# Residue replacements in a minibinder against a bacterial alkylated-DNA repair protein

The target was a bacterial protein annotated as a DNA repair system specific for alkylated DNA.

Target sequence: MLQRLREASGVPFNTALANLYRDGRDSVAWHSDDEPELGAHPVIASLSLGATRRFLMRRKADHRHRRAFQLSHGSLLWMAGSTQEHWQHCLPKTARPVAARINLTFRAIGPYGVVGSGTPSSRLGLPESRVIPAGGPASAGVRSRSR

Starting binder sequence: DLERIRDIAIDYILKAVTKRAKGDDFGLVPVLEVKESKDGKTAKITLEILISSKNKKPKEARKTLELPVNISDKDILKQLKEFFKKLMSELEKQ

The two are predicted to dock like this:
């Protein structure tokens, strides 16, 4: 998958993160993929496997501007351009009985600032199909950049 | 088979969308789904695109393309070109 995405997009994807959503109680809160190592305009690809879950996006500037997508098995979602600068996204809980979902998130991670223009650090590059925080959305990159 | 059709659709759509996602002023969120019909004879390709423009409301469109599962690679690409062109035309009218 990483190689296919690289060839199709020209983006130097070098990481894959897997998230397991066991049922409707597992979720991820509103956030953006805006860690410094992703660069100013990151490209994020997300492959959904298993149960269909609702995915929400909202404008940072006005939370009333929302969009919903149904991410079914085999769906590929791609977020590009200024999306992470202007939008947040989440996977809400649902009381409806749903089966498990796995999401594979593909990103290009490099030194602070610029993605795809420099040499990514091999220490930060992960093999394809890396795993599996169960249900936890906590991205290590928080908006504060306090590290 | 369905996996072959999905792979060709991913490659074509991501290339086409990447050409479209020029400059820092656009947010671009394509969502591509490929699944088999209940009878197993067709593949359904659904593409939904959200485009964010600077100082304008987001645009969106969603379309489905049905292809026979035994379709040739050449004919998949031909159908995808027309399908994507129609979707983008709908977005531009908004």

All structures and effects reported here were predicted by a structural model and, although plausible, have not been verified by measurement.

## 1. Val29Ala

Val29Ala lowered predicted affinity relative to the starting design, which served as the first reference. In the binder's first strand, Val29 had rested against target Met57, Leu77 and Met79, of which alanine reached only Met57. Binder Val31 gained a contact with target Leu71, while binder Ile10 lost target Arg4. The shorter side chain probably left a hydrophobic patch underfilled, and valine was kept.

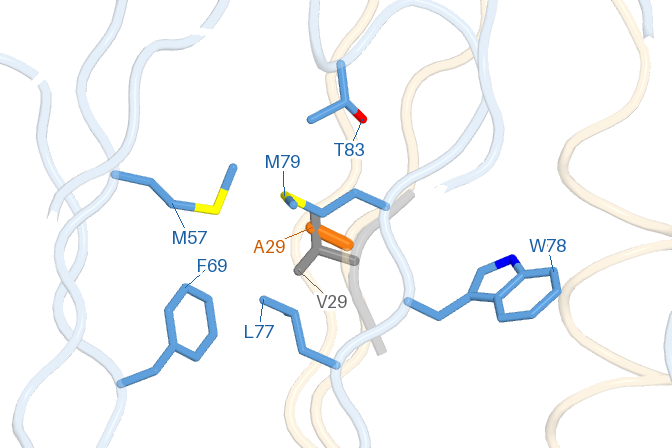
Val29Ala, with the old side chain in gray, the new one in orange, and target residues including Met57, Leu77 and Met79 in blue. Each close-up shows one of several predicted models, with close polar atoms joined by dashes; a bond that most other predictions lack is treated as absent in the text.

## 2. Leu32His

Computed binding went down sharply with Leu32His, which was discarded. Leu32, also in the first strand, had formed a main-chain hydrogen bond with target Leu76. The variant could not be placed reliably on the target. Histidine can make the same backbone bond, so the loss may reflect how leucine's side chain supports the strand.

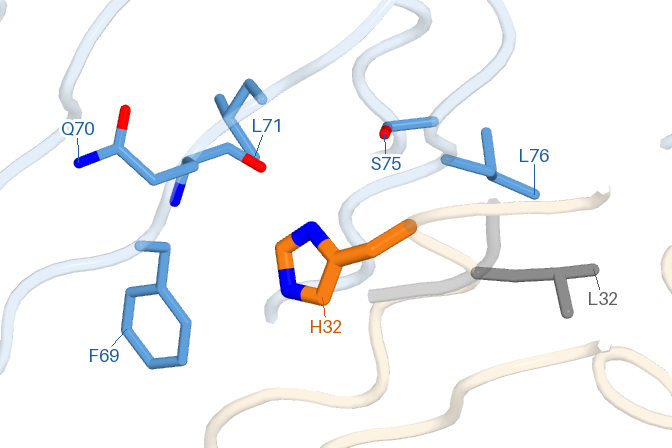
Leu32His beside target Phe69, Leu71 and Leu76.

## 3. Asp7Glu/Lys15Gln/Leu32Asp/Leu50Val

Asp7Glu/Lys15Gln/Leu32Asp/Leu50Val ranked far lower than the reference and was dropped. In the binder's first helix, Asp7 had formed a salt bridge with target Arg4, and Lys15 had touched target Ala8. Binder Leu32 had paired with target Leu76, and Leu50, in the second strand, had lain against target Arg67, Phe69 and Trp87. No dependable complex emerged, and this round could not separate the replacements' effects.

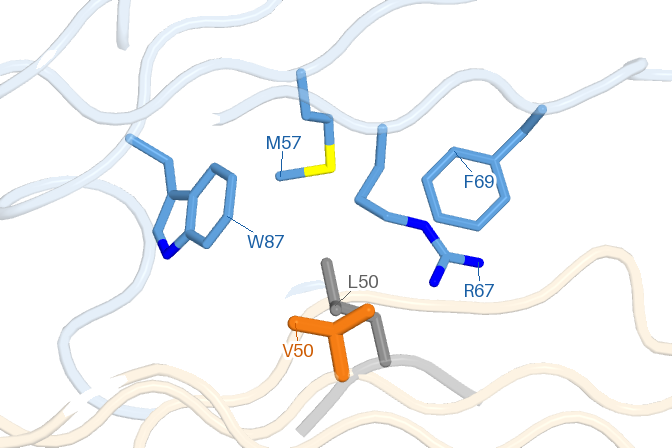
Leu50Val with target Met57, Arg67, Phe69 and Trp87.

## 4. Glu48Gly

The predicted effect of Glu48Gly was negative, so the reference stood. From the binder's second strand, Glu48 had formed a salt bridge with target Arg67 and leaned on Phe69. Glycine made no lasting contact, and binder Ile10 also lost target Arg4. Removing the side chain's interactions plausibly caused the decline, perhaps aided by glycine's poor fit in β-strands.

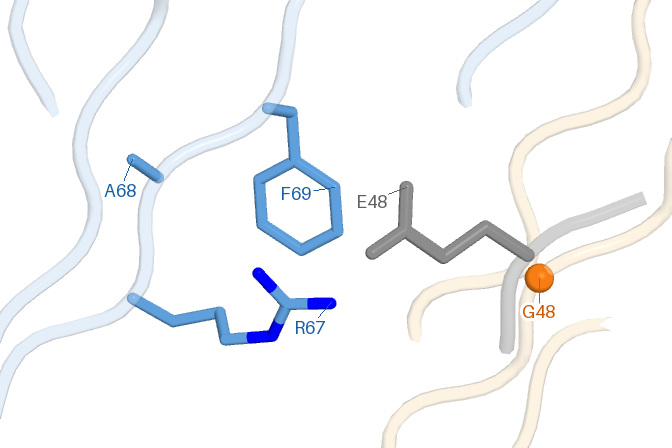
Glu48Gly near target Arg67, Ala68 and Phe69.

## 5. Leu50Val

On its own, Leu50Val was expected to reduce affinity greatly and was not retained. Binder Leu50 had covered target Arg67, Phe69 and Trp87, whereas the valine variant had no well-defined binding mode. Valine is shorter and branches closer to the backbone, so it may not reach across this largely aromatic surface. This replacement could have sufficed for the loss in round 3.

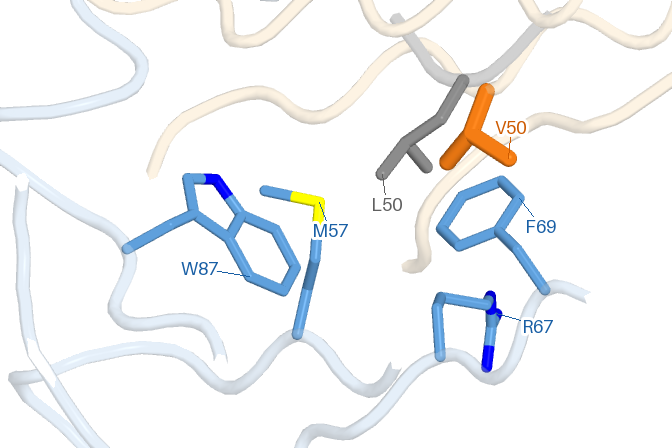
Leu50Val facing target Met57, Arg67, Phe69 and Trp87.

## 6. Asp11Phe/Lys15Asp/Leu28Met/Leu32Ile

Predicted affinity was much lower for Asp11Phe/Lys15Asp/Leu28Met/Leu32Ile, and the set was discarded. In the reference, first-helix Asp11 had grazed target Ala8, against which binder Lys15 also lay. The backbone of binder Leu28 had hydrogen-bonded to target Ala80 and Thr83, and that of Leu32 to target Leu76. The variant's placement was too uncertain to show which replacement was responsible.

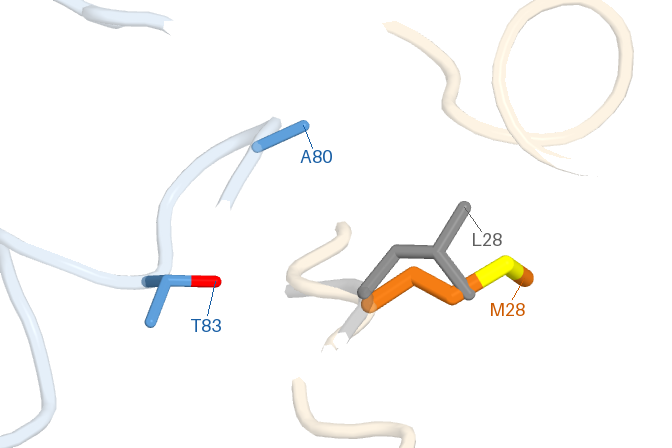
Leu28Met alongside target Ala80 and Thr83.

## 7. Val29Tyr

Val29Tyr ranked far lower, leaving the reference in place. No trustworthy bound arrangement was found to compare with valine's contacts to target Met57, Leu77 and Met79. A large ring tipped with a hydroxyl may be difficult to bury there. Together with round 1, this suggested that binder position 29 favors a side chain of intermediate size.

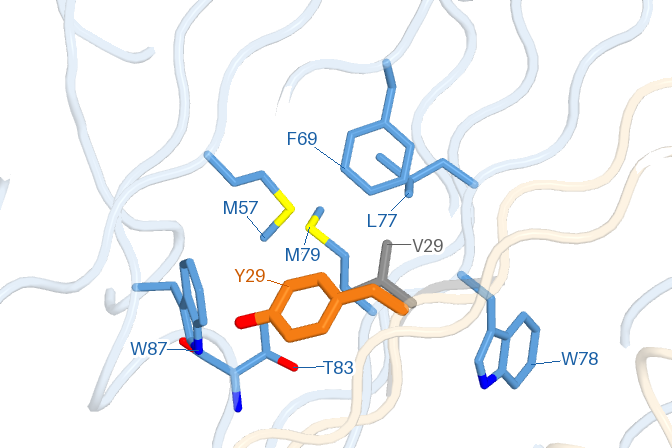
Val29Tyr among target residues including Met57, Phe69, Leu77 and Met79.

## 8. Phe26Leu

Computed binding went up sharply with Phe26Leu, and the variant became the reference. In the binder loop preceding the first strand, both phenylalanine and leucine made a main-chain hydrogen bond with target Ser82. The contacts therefore did not explain the gain, although a smaller side chain might let the loop settle more easily.

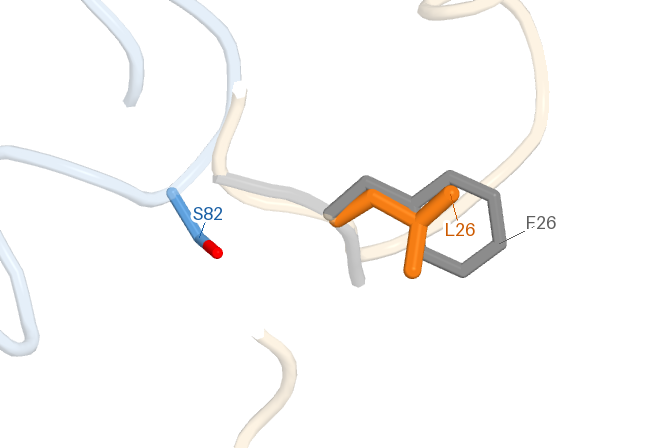
Phe26Leu next to target Ser82.

## 9. Pro30Ala

The predicted effect of Pro30Ala was positive, and it was carried forward with Leu26. First-strand Ala30 kept the backbone hydrogen bond to target Trp78 but gave up proline's packing against that residue. Binder Asp11 and Val31 gained contacts with target Arg4 and Leu71, respectively, while binder Val29 and Val31 lost target Leu77. Proline lacks an amide hydrogen and constrains the backbone, so alanine may have allowed more regular pairing with the target strand.

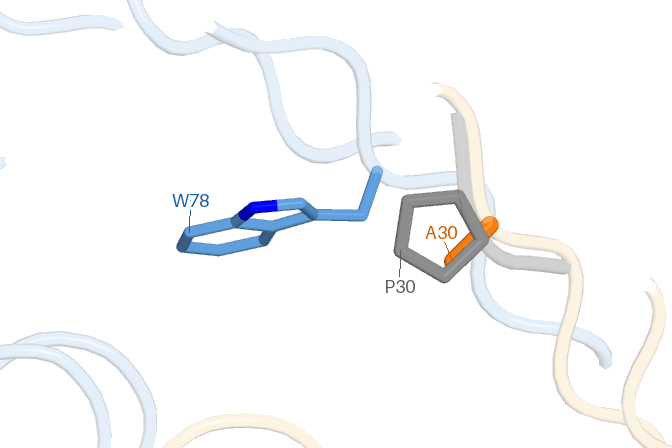
Pro30Ala opposite target Trp78.

## 10. Thr18Gln

Thr18Gln left predicted affinity essentially unchanged and was not adopted in this round. In the binder's first helix, Thr18 had only brushed target Ser9 and Trp78. The longer glutamine lay against both and hydrogen-bonded to Trp78. The cost of ordering and desolvating a flexible polar side chain may have offset these interactions.

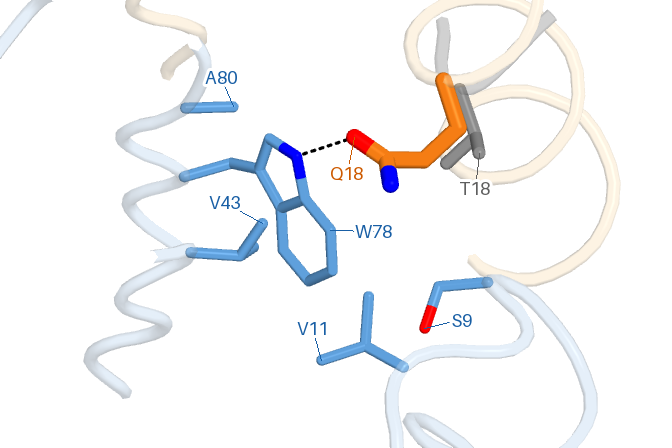
Thr18Gln with target Ser9, Val11, Val43, Trp78 and Ala80.

## 11. Thr18His/Leu28Met/Ala30Pro/Leu50Phe

Thr18His/Leu28Met/Ala30Pro/Leu50Phe was expected to reduce affinity strongly and was set aside. Binder His18 hydrogen-bonded to the backbone of target Ser9, Pro30 again rested on target Trp78, and Phe50 kept leucine's partners. However, Met28 lost the main-chain bond to target Ala80, binder Leu26 and Gly27 lost theirs to target Ser82, and binder Ser52 no longer bonded to target Trp87. Frayed strand pairing probably outweighed the added packing. The set also reversed the favorable replacement of round 9, but no single cause was isolated.

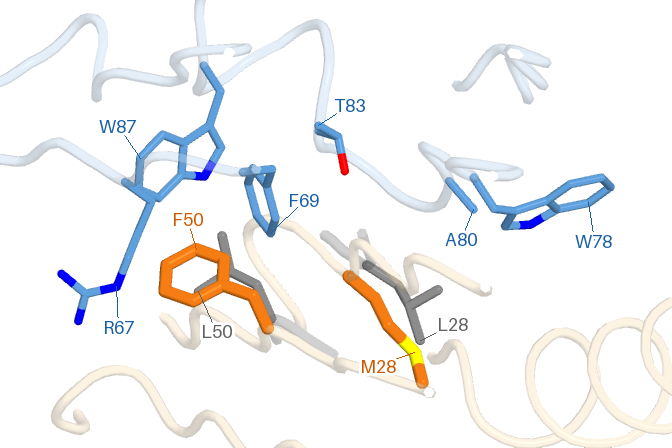
Leu50Phe and Leu28Met with target residues including Arg67, Phe69, Ala80, Thr83 and Trp87.

## 12. Leu2Phe

Leu2Phe ranked about level with the reference, which was retained. Neither side chain made persistent contact with the target from this position at the start of the binder's first helix, consistent with the neutral result. Binder Ile10 lost its contact with target Leu76 at no evident cost.

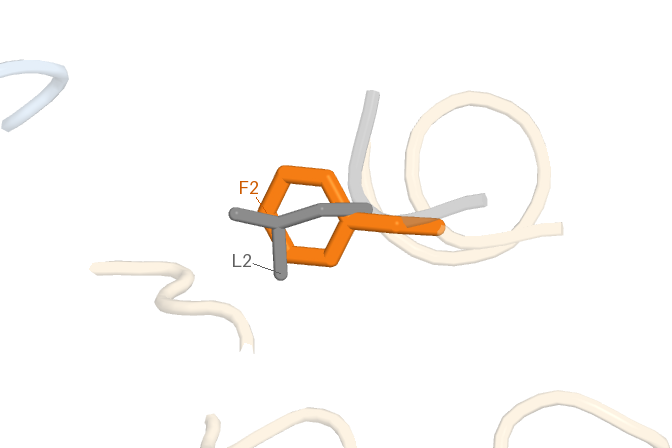
Leu2Phe, with no target residue near enough to be drawn.

## 13. Ile10Ala/Gly27Leu/Leu32Phe/Lys54Trp

With Ile10Ala/Gly27Leu/Leu32Phe/Lys54Trp, computed binding went down steeply, and none was kept. Shortening first-helix Ile10 removed its contacts with target Met1, Arg4 and Leu76. In the first strand, Leu27 met target Thr83 and Trp87 but lacked glycine's backbone bond to Ser82, while Phe32 added packing against target Leu76. Loop residue 54 still touched target His86. Binder Leu50 lost target Phe69 and Trp87, and binder Ser52 lost its bond to Trp87. Crowding near Trp87 was one possible cause, though the replacements were not tested separately.

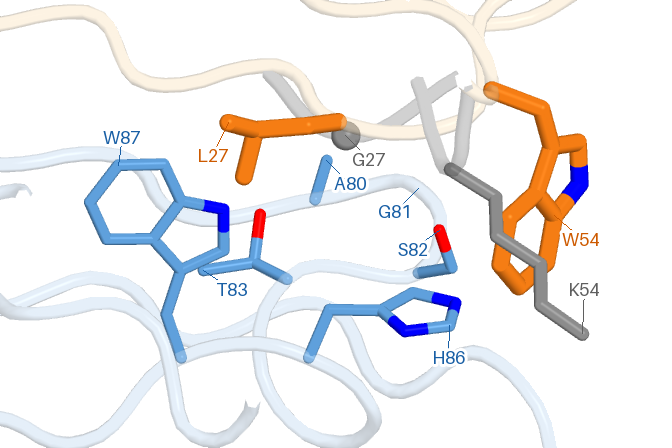
Gly27Leu and Lys54Trp near target residues including Ser82, Thr83, His86 and Trp87.

## 14. Ile10Thr

The predicted effect of Ile10Thr was neutral, and isoleucine stayed. Where binder Ile10 had sat against target Met1, Arg4 and Leu76, the smaller, more polar threonine only skimmed Arg4 and Leu76. Close hydrophobic packing at this helix position thus appeared to contribute little.

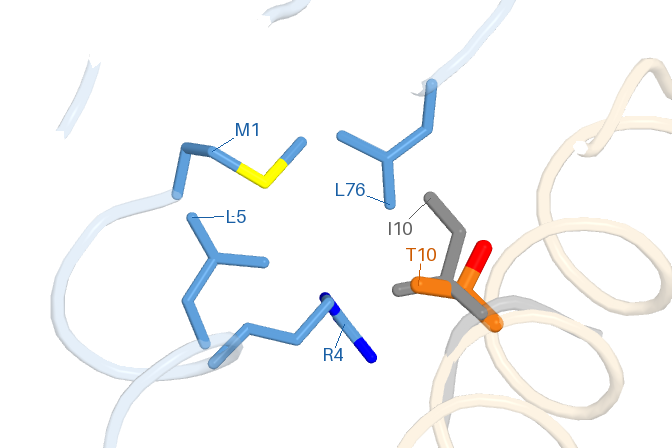
Ile10Thr beside target Met1, Arg4, Leu5 and Leu76.

## 15. Asp11Glu/Val29Phe/Leu32Met/Glu60Gln

Predicted affinity was lower for Asp11Glu/Val29Phe/Leu32Met/Glu60Gln, so the reference was unchanged. Binder Glu11 touched target Ala8 in place of aspartate's salt bridge to Arg4. In the third strand, Gln60 offered target Arg67 a hydrogen bond instead of a salt bridge. Phe29 added target Phe55 and Leu77 to valine's partners, and Met32 preserved the backbone pairing. Binder Leu50 exchanged target Phe69 for Met57, and binder Ser53 lost its backbone bond to target Arg59. Weaker charge pairing or excess bulk at position 29 could each have contributed.

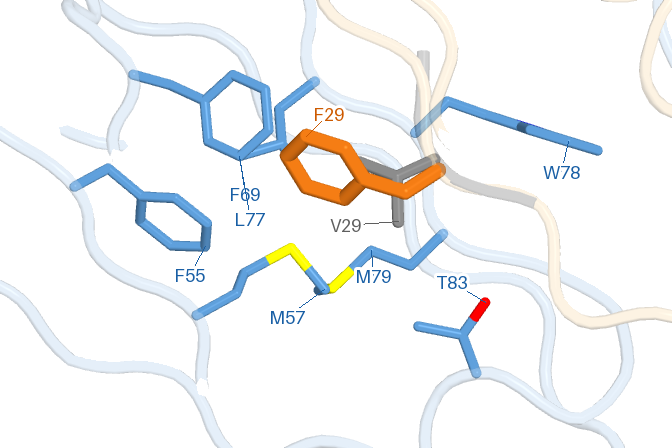
Val29Phe among target residues including Phe55, Met57, Phe69, Leu77 and Met79.

## 16. Leu26Asn/Val29Ile/Val31Asn/Leu32Lys

Leu26Asn/Val29Ile/Val31Asn/Leu32Lys ranked much lower and was discarded. Binder Asn26 and Lys32 maintained the main-chain bonds to target Ser82 and Leu76, and Ile29 additionally reached target Thr83. Asn31 lay against target Phe69 and Leu77, where valine had met Phe69 and Leu71. Binder Asp11 and Leu50 lost packing against target Arg4 and Phe69, respectively. Placing polar groups along a hydrophobic surface was a plausible penalty, but it could not be assigned to one replacement.

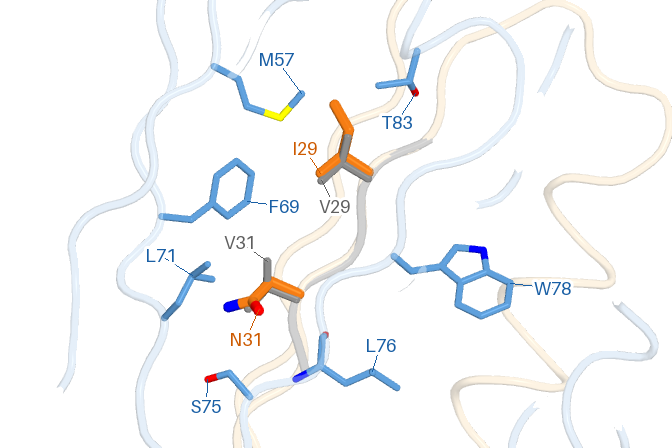
Val29Ile and Val31Asn with target residues including Met57, Phe69, Leu71 and Thr83.

## 17. Phe84Tyr

Computed binding held steady with Phe84Tyr, which was not taken forward. This position in the binder's second helix had no stable contact with the target before or after, so the added hydroxyl apparently had nothing to engage at the interface.

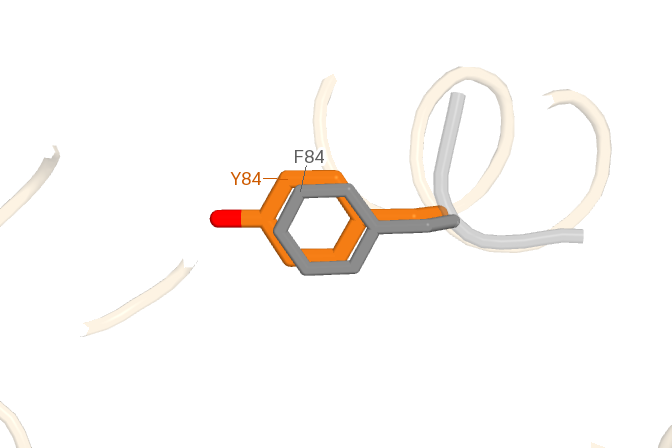
Phe84Tyr, with no target residue within drawing distance.

## 18. Leu14Val/Thr18Gln/Val29Thr/Ser53Gln

Leu14Val/Thr18Gln/Val29Thr/Ser53Gln was expected to enhance affinity and became the reference. In the binder's first helix, Val14 kept target Ala8 and Trp78, lost Leu5 and Leu76, and gained Ser9. Gln18 lay against target Ser9, Val11, Val43 and Trp78, hydrogen-bonding to the last, which binder Val17 now also touched. Thr29, close to valine in shape, retained target Met57, Phe69 and Met79, and loop residue Gln53 kept the backbone bond to target Arg59. A closer fit around Trp78 may explain the gain. Because Thr18Gln alone had been neutral, the benefit presumably required at least one other replacement.

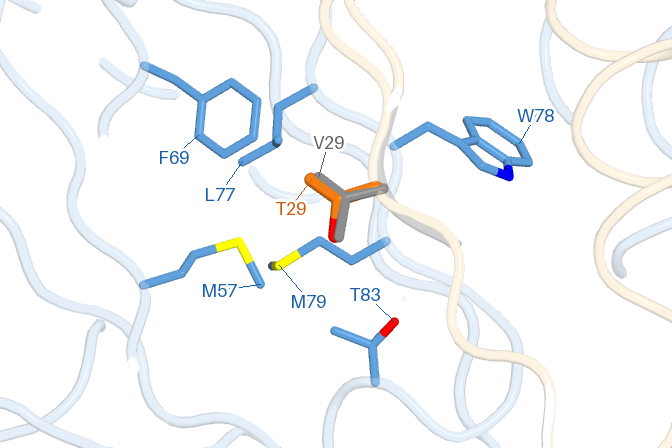
Val29Thr surrounded by target residues including Met57, Phe69 and Met79.

## Final design and what the predictions favored

The best design carried Leu14Val/Thr18Gln/Phe26Leu/Val29Thr/Pro30Ala/Ser53Gln and ranked far higher than the starting binder.

Final binder sequence: DLERIRDIAIDYIVKAVQKRAKGDDLGLTAVLEVKESKDGKTAKITLEILISQKNKKPKEARKTLELPVNISDKDILKQLKEFFKKLMSELEKQ

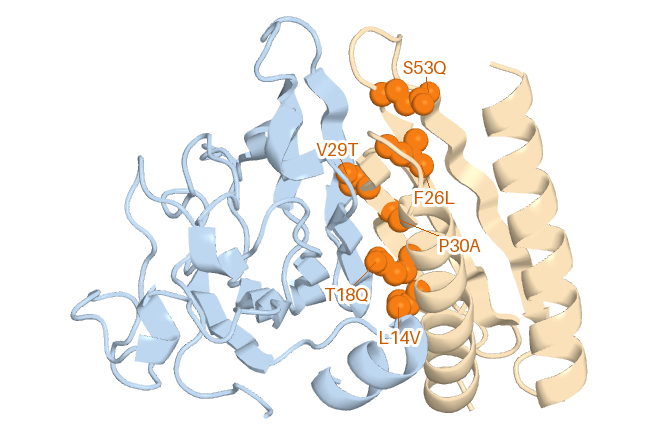
The final complex, with the target in pale blue, the binder in pale orange, and side chains that differ from the start as orange spheres.

The predictions favored a binder whose residues 26 to 32 paired through their backbone with target Ser82, Ala80, Trp78 and Leu76. Side chains mattered even here: leucine was preferred to phenylalanine at 26 and alanine to proline at 30. Every design lacking Leu32 ranked lower, although only histidine was tested alone.

Beside this strand, the target's hydrophobic surface was best matched by a compact, branched residue at binder position 29 (valine or threonine), with Val31 and Leu50 retained. Acidic residues at binder positions 7 and 11 complemented target Arg4, as Glu60 did target Arg67, and Glu48 was preferred to glycine. Binder Val14, Val17 and Gln18 gathered around target Trp78, an arrangement supported only as part of a combined replacement.

The predictions argued against alanine or tyrosine at 29, valine at 50, and combinations that disturbed the backbone bonds to target Ala80 and Ser82. Additional contacts alone did not ensure higher predicted affinity, and the single replacements at binder positions 2, 10 and 84 made little difference.